# A minibinder for an archaeal polymerase beta nucleotidyltransferase domain-containing protein

Target sequence: MLSDEQIKTIRTKLKEYEEIKAVYLYGSFAKDREDEISDIDLGLLLGKEDDLGLRDLAKIALDLEQELDREVDLRRLNNNDIRFVNNVLNNSKLLFSRDEGFRKDFEAKTLIKYLDMKPMIEKFDERNRREIKNE

Starting binder, 69 residues: FHGLPYKTLKILLAEVLDAIDRAIDRGDLKALDDNLVIMAQILLAMGIPASEVESRLVNQYKRFIKPRQ

Here is the predicted structure of the unmutated complex.
Amino acid sequence: MLSDEQIKTIRTKLKEYEEIKAVYLYGSFAKDREDEISDIDLGLLLGKEDDLGLRDLAKIALDLEQELDREVDLRRLNNNDIRFVNNVLNNSKLLFSRDEGFRKDFEAKTLIKYLDMKPMIEKFDERNRREIKNE
Amino acid sequence: FHGLPYKTLKILLAEVLDAIDRAIDRGDLKALDDNLVIMAQILLAMGIPASEVESRLVNQYKRFIKPRQ
Repeated sequence: MLSDEQIKTIRTKLKEYEEIKAVYLYGSFAKDREDEISDIDLGLLLGKEDDLGLRDLAKIALDLEQELDREVDLRRLNNNDIRFVNNVLNNSKLLFSRDEGFRKDFEAKTLIKYLDMKPMIEKFDERNRREIKNE
Repeated sequence: FHGLPYKTLKILLAEVLDAIDRAIDRGDLKALDDNLVIMAQILLAMGIPASEVESRLVNQYKRFIKPRQ
């Protein structure tokens, strides 16, 4: 579990970027399953996908890592793998939101898209599991 | 890259990772950018989810930016 001070550090740093509309803590820290080497996993909802590029994410992550003394994994949620995004939205803690209307709209659209694709995703996952096992 | 055998994709990945290492050692951002595009294409062809591919690309940029120890 992240401390109140660690959460404040994350909020303060990431709020410097107006491009970031919401931040979700997911992974082991969101489920209180972290160990001494667990990464801090943060999902970023941007106004637009390209508002922050991969180099921007790397610099922000390094700044956070220096203050938190732990690796930080930043991932953009916009136009990302629907299975991944749906998992984050259902298994995360919202650290802050700058625009609740935008965030709620994004979450609703994600759920609709996931439900439309769910049967295909489950069928594909079963096939891949069998192919790996039978290799 | 799509359609190549998995073993071939692994060999290509090793080659591009070597090129990335050299680009980082030289501080050559242009070479890093170019090879990260290739790395992403190979990883996607290997079936790595897009969310993980982006994370791996970000990690290479961290290596390039990281201050001297």

The site combines a helical face (target Leu54, Arg55, Leu57, Ala58, Lys59, Leu62 and Glu65) with a strand running from target Val72 to Arg76, near target Asn80 and Phe84. The binder lays its third helix across both, and its second helix contributes Leu29. All structures and binding effects here are predictions from computer-generated models, not measurements.

Each step mutates the current lead, initially the starting binder, and is compared with it. Residues belong to the binder unless marked as the target's.

## Step 1: Leu29 to Ile, Ser51 to Pro, Leu57 to Ala, Tyr61 to Arg

This variant is predicted to bind far worse and is dropped. It has no reliable docked position. In the lead, Leu29, Leu57 and Tyr61 cover target Leu54 and Arg55, while the Ser51 backbone hydrogen-bonds to target Asn80. Alanine offers less surface, arginine may repel target Arg55, and proline cannot donate a backbone hydrogen bond.

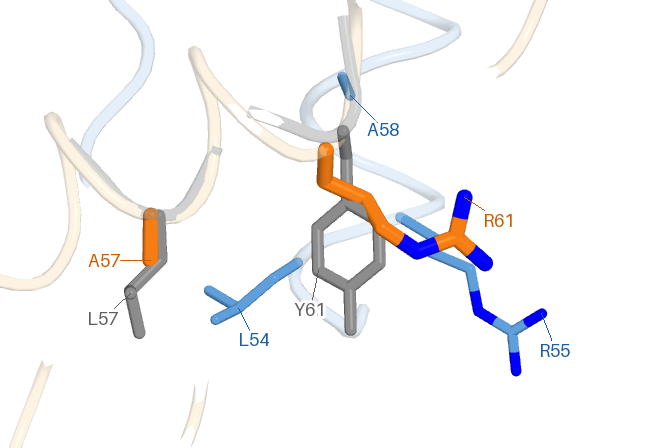
Tyr61 to Arg and Leu57 to Ala, overlaid on the lead's pose near target Leu54, Arg55 and Ala58, with old side chains gray, new ones orange and target residues blue. These views use one predicted model apiece and draw its polar contacts as dashes; the discussion ignores those that don't recur across predictions.

## Step 2: Leu29 to Phe, Glu52 to Pro, Lys62 to Asn, Lys66 to Ser

The set underperforms badly in silico and is discarded. Again, no convincing complex emerges. Glu52 and Lys62 normally form salt bridges with target Arg75 and Glu65, and Lys62 also hydrogen-bonds to the backbone of target Val72. Neither replacement is charged, so losing these anchors is a plausible cause.

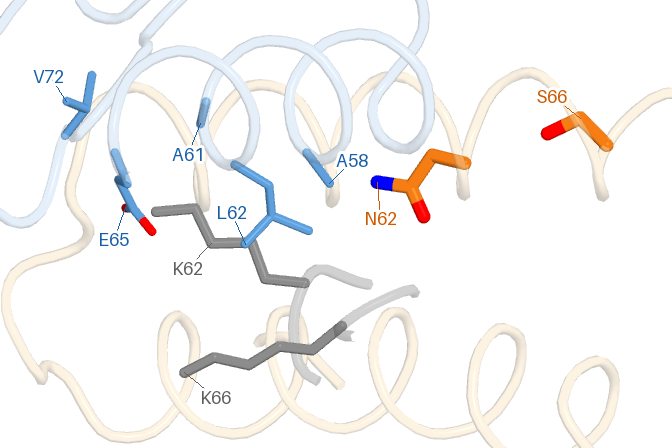
Lys62 to Asn and Lys66 to Ser, overlaid on the lead's pose near target Leu62, Glu65 and Val72.

## Step 3: Lys10 to Glu, Arg22 to Glu, Met39 to Phe, Asn59 to Arg

These mutations are expected to help, and the variant becomes the current lead. Positions 10, 22 and 39 make no lasting target contact, and Arg59 on the third helix only grazes target Asp39 and Asp73. Its positive charge may suit those acids, but the contacts do little to explain the gain.

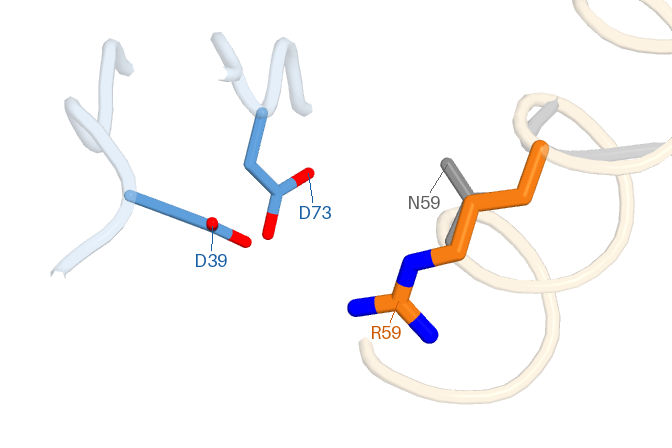
Asn59 to Arg, with target Asp39 and Asp73.

## Step 4: Lys7 to Glu, Asp18 to Glu

Predicted binding is essentially unchanged, so the lead stays. Both positions lie on the first helix, out of contact with the target before and after.

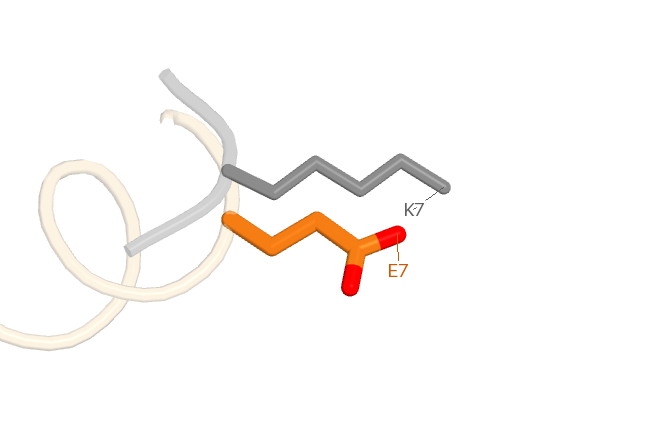
Lys7 to Glu, with no target residue close enough to draw.

## Step 5: Ser55 to Leu, Val58 to Tyr, Ile65 to Leu, Arg68 to Glu

The variant is predicted to bind worse and is set aside. Leu55 cannot keep serine's hydrogen bond to target Asp73. Tyr58 gains hydrogen bonds to the target strand's backbone but leaves target Leu54, and Leu65 leaves target Leu62. Asp33 gains a salt bridge to target Arg55, while Ser51, Glu52 and Glu54 each lose an interaction, suggesting that the added bulk shifts the helix.

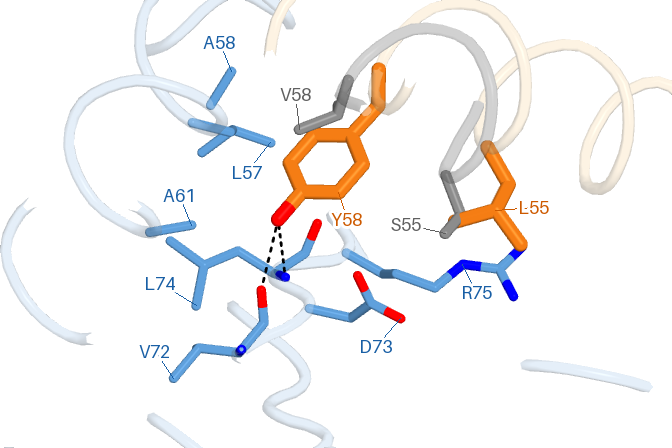
Val58 to Tyr and Ser55 to Leu, with target Leu57, Ala58 and Val72 to Arg75.

## Step 6: Lys7 to Glu, Pro67 to Arg

This pair outperforms the lead in silico and is carried forward. Neither position holds a target contact, so the interface offers no explanation. Glu7 also appeared in the neutral step 4, which hints that removing proline steadies the end of the third helix, though that mutation is not tested alone.

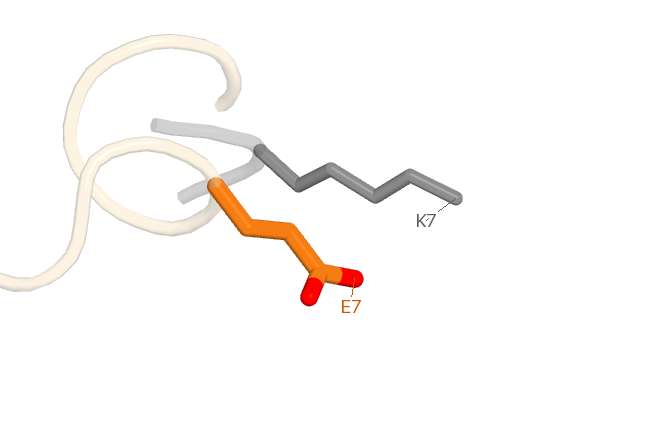
Lys7 to Glu, with no target residue within drawing range.

## Step 7: His2 to Pro, Leu17 to Glu, Asp33 to Glu, Glu54 to Gln

The result is a tie in silico, and the lead is retained. Gln54 gives up the salt bridge to target Arg76 but still hydrogen-bonds to that residue's backbone and rests against target Leu54. The charge at 54 therefore looks dispensable. The other three positions have little or no target contact.

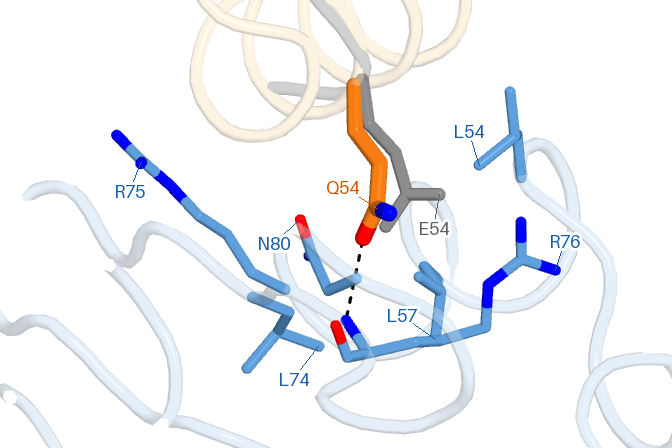
Glu54 to Gln, with target Leu54, Arg75 and Arg76.

## Step 8: Pro49 to Val, Ser55 to Ala, Val58 to Ile, Tyr61 to Phe

Together these are expected to hurt, and none is kept. Ile58 and Phe61 retain their predecessors' packing partners, and Val49 loses only a glancing contact with target Asp81. The clearest loss is the Ser55 hydrogen bond to target Asp73, which a new salt bridge from Arg59 to the same aspartate apparently fails to offset.

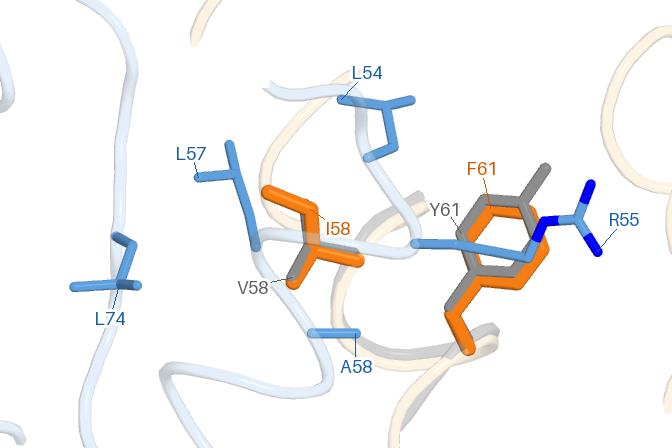
Val58 to Ile and Tyr61 to Phe, with target Leu54, Arg55, Leu57 and Ala58.

## Step 9: Asn35 to Leu, Val53 to Thr, Glu54 to Gln

The variant is predicted to bind better and takes over as the current lead. Gln54 behaves as in step 7, keeping its packing and backbone hydrogen bond without the salt bridge. Positions 35 and 53 stay clear of the target, so the contacts leave the gain unexplained. Leucine favors helices more than asparagine does and might stabilize the second helix.

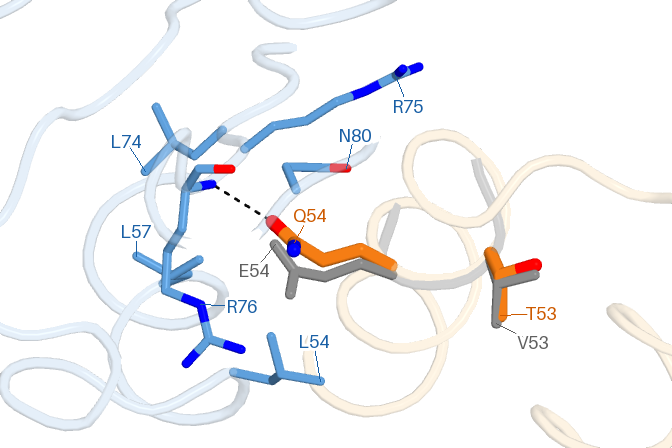
Glu54 to Gln and Val53 to Thr, with target Leu54, Arg75 and Arg76.

## Step 10: Asp18 to Lys, Glu22 to Ser

In silico, this pair makes no appreciable difference and is not adopted. Both residues sit on the first helix away from the target, where a change of charge seems to be tolerated.

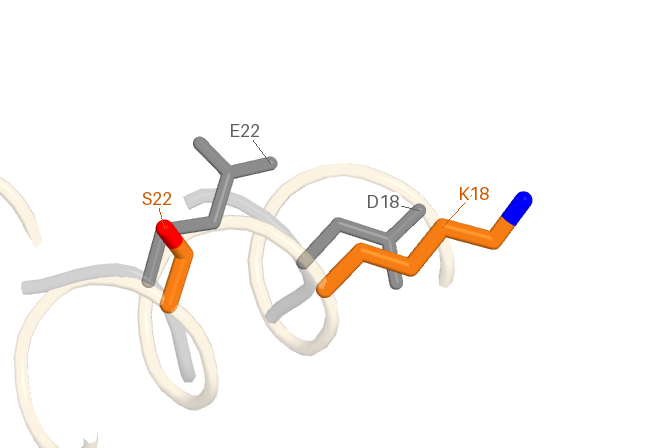
Asp18 to Lys and Glu22 to Ser, with no target residue near enough to show.

## Step 11: Lys62 to Glu, Ile65 to Val

Predicted binding is far worse, and the lead stands. The variant finds no dependable binding position. Glutamate at 62 would face target Glu65 with a like charge where lysine made a salt bridge. Valine would also offer less surface than Ile65 does to target Ala58, Lys59 and Leu62.

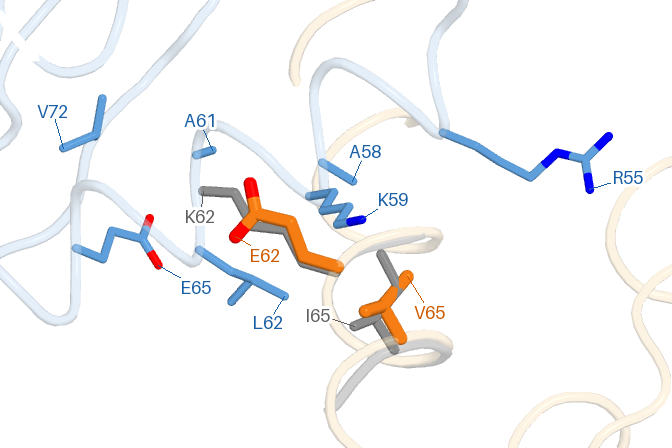
Lys62 to Glu and Ile65 to Val, with target Ala58, Leu62, Glu65 and Val72.

## Step 12: Glu52 to Asp, Ser55 to Glu, Val58 to Met, Ile65 to Glu

This combination underperforms by a wide margin in silico and is dropped. Asp52 keeps the salt bridge to target Arg75, but Glu55 replaces a hydrogen bond with a like charge beside target Asp73. Met58 loses target Leu54. Glu65 leaves target Ala58 and pairs with target Arg55, which now also has Arg68 nearby. Repulsion and disturbed packing probably outweigh the new salt bridge.

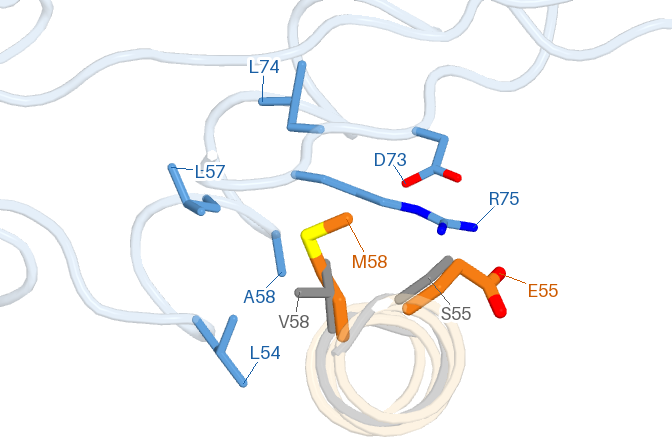
Val58 to Met and Ser55 to Glu, with target Leu54, Ala58, Asp73 and Arg75.

## Step 13: Ala50 to Thr, Lys62 to Arg

The pair is predicted to bind worse, so it is not kept. Arg62 retains all of lysine's partners and adds a salt bridge to target Glu71. Position 50 still only brushes target Asn80, to which Ser51 gains a backbone hydrogen bond. These contacts do not account for the decline. Arginine may fit less snugly, or threonine may suit the helix less than alanine.

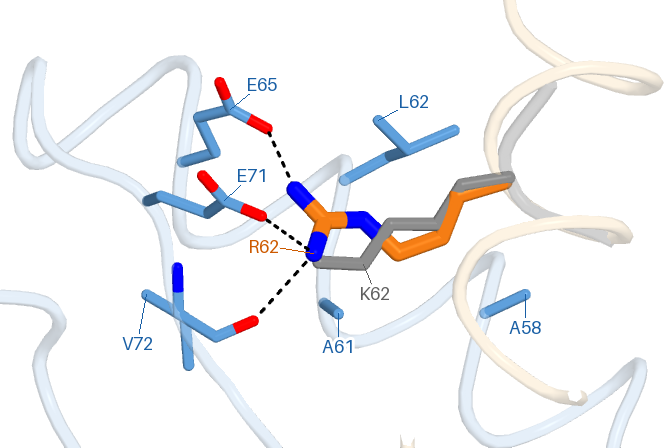
Lys62 to Arg, with target Leu62, Glu65, Glu71 and Val72.

## Step 14: Leu29 to Gln, Ala50 to Ile, Gln54 to Asn, Tyr61 to Phe

These mutations are expected to hurt severely and are discarded. Asn54, one carbon shorter than glutamine, still meets target Leu54 but loses the hydrogen bond to the target Arg76 backbone. The other three keep their partners. Reach at 54 may thus matter, though a more polar residue at 29 or the missing hydroxyl at 61 could contribute.

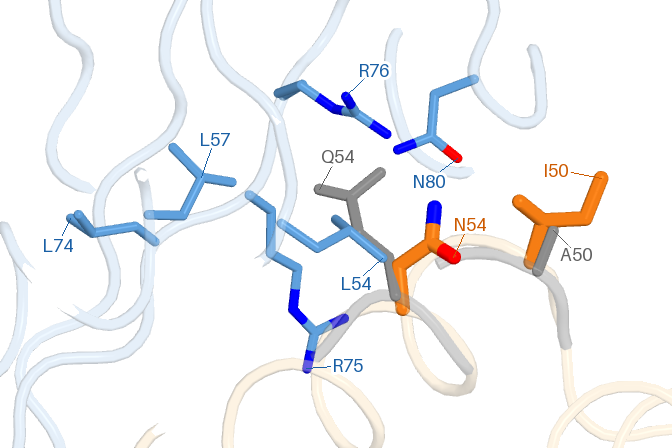
Gln54 to Asn and Ala50 to Ile, with target Leu54, Arg76 and Asn80.

## Step 15: Asp33 to Glu, Val37 to Lys, Pro49 to Gly, Thr53 to Val

The variant is predicted to bind about as well as the lead, which stays. Only the faint contact between loop residue 49 and target Asp81 disappears. Restoring Val53 without apparent cost suggests that threonine was not central to step 9.

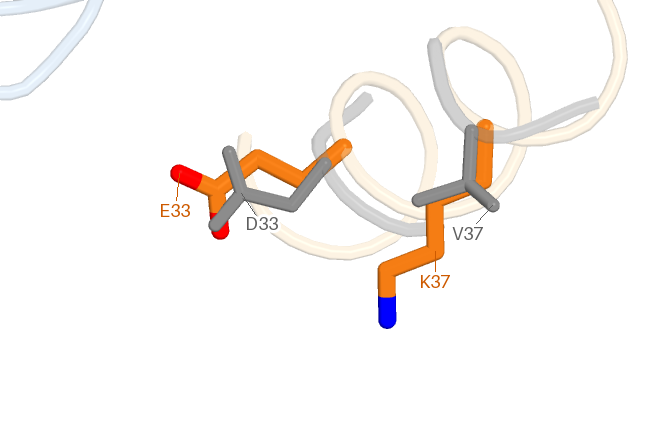
Asp33 to Glu and Val37 to Lys, with no target residue close enough to appear.

## Step 16: Glu10 to Lys, Pro49 to Gly, Ser51 to Gly, Val58 to Thr

In silico, the set underperforms heavily and is dropped. Gly51 makes backbone hydrogen bonds to target Arg75 and Asn80 but loses serine's packing against target Phe84. Polar Thr58 loses target Leu54. Ser55 gains a hydrogen bond to target Arg75 as Glu52 loses its salt bridge there. Gly49 seemed tolerable in step 15, but two nearby glycines may loosen the start of the helix.

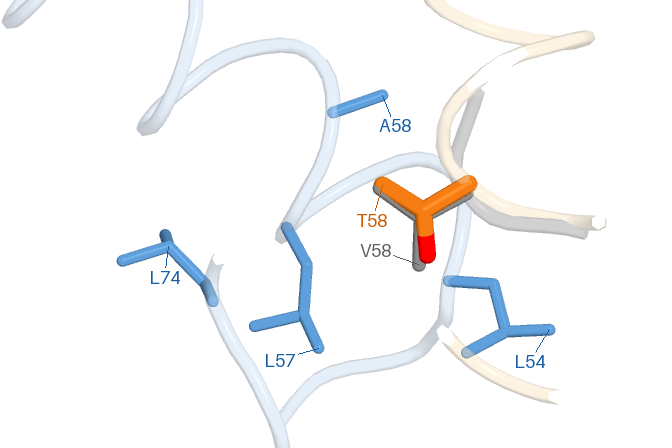
Val58 to Thr, with target Leu54, Leu57, Ala58 and Leu74.

## Step 17: Ile11 to Thr, Asp18 to Arg, Phe39 to Met, Pro49 to Leu

This variant is predicted to bind much worse, leaving the lead in place. The contacts do not explain why: Met39 gains packing against target Met120, Leu49 still grazes target Asp81, and positions 11 and 18 remain uninvolved. Replacing Ile11 and Phe39 might weaken packing within the binder itself.

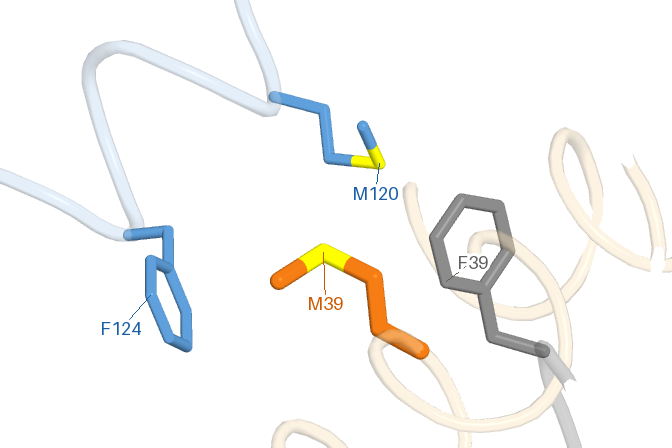
Phe39 to Met, with the lead overlaid on the variant's pose beside target Met120 and Phe124.

## Step 18: Glu52 to Gln, Ile65 to Leu

The two mutations are expected to hurt and are not carried forward. Leu65 keeps all of isoleucine's partners, whereas neutral Gln52 loses the salt bridge and scarcely reaches target Arg75. That charge is the likelier cause, although leucine's different shape may also count.

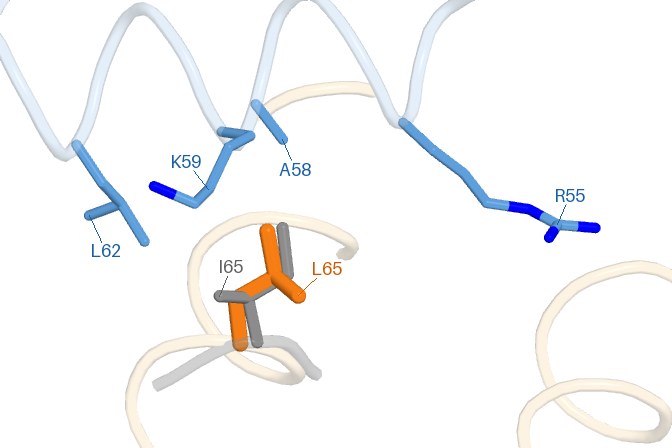
Ile65 to Leu, with target Ala58, Lys59 and Leu62.

## Step 19: Leu29 to Ala, Gln54 to Glu, Leu57 to Arg, Lys62 to Tyr

The variant underperforms drastically in silico and is discarded. No credible docking is found. Glu54 worked in earlier leads, so suspicion falls on the others. Ala29 offers target Arg55 less surface, Arg57 brings charge to target Leu54, and Tyr62 cannot form a salt bridge with target Glu65.

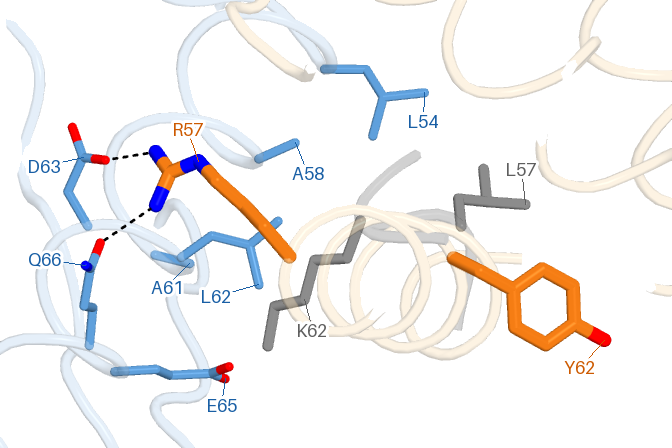
Lys62 to Tyr and Leu57 to Arg, with target Leu54, Leu62 and Glu65.

## The final design

The best design is the lead from step 9: FHGLPYETLEILLAEVLDAIDEAIDRGDLKALDDLLVIFAQILLAMGIPASETQSRLVRQYKRFIKRRQ

It carries Glu7, Glu10, Glu22, Leu35, Phe39, Thr53, Gln54, Arg59 and Arg67 from steps 3, 6 and 9. It is predicted to bind far better than the starting binder, and its interface is modelled with confidence. Of these mutations, only Gln54 is a main interface residue.

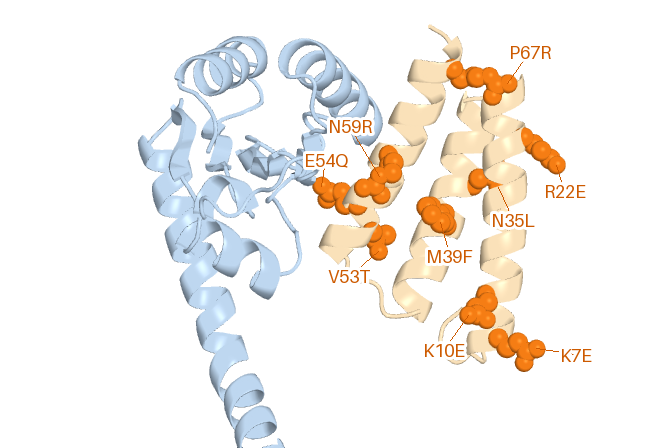
The final complex, with the target pale blue, the binder pale orange and side chains that differ from the start as orange spheres.

## What this target wants from a binder

The predictions favor a helix with a nonpolar stripe against the target's helical face: Leu57, compact Val58, Tyr61 and Ile65, supported by Leu29 on target Arg55 and Lys66 on target Leu62.

They also favor well-matched polar partners. Position 52 wants an acid for target Arg75, and 62 wants lysine for target Glu65 and the Val72 backbone. Small serines suit 55, beside target Asp73, and 51, between target Arg75 and Phe84. Position 54 needs the reach of glutamine or glutamate for the target Arg76 backbone.

Because mutations come in groups, these preferences are inferences. The predictions argue against acids facing target Asp73 or Glu65, bulky or polar residues at 58, and proline or glycine at the third helix's contact positions. Extra hydrogen bonds or salt bridges do not ensure better predicted binding, and the gains here all come with the core packing left intact.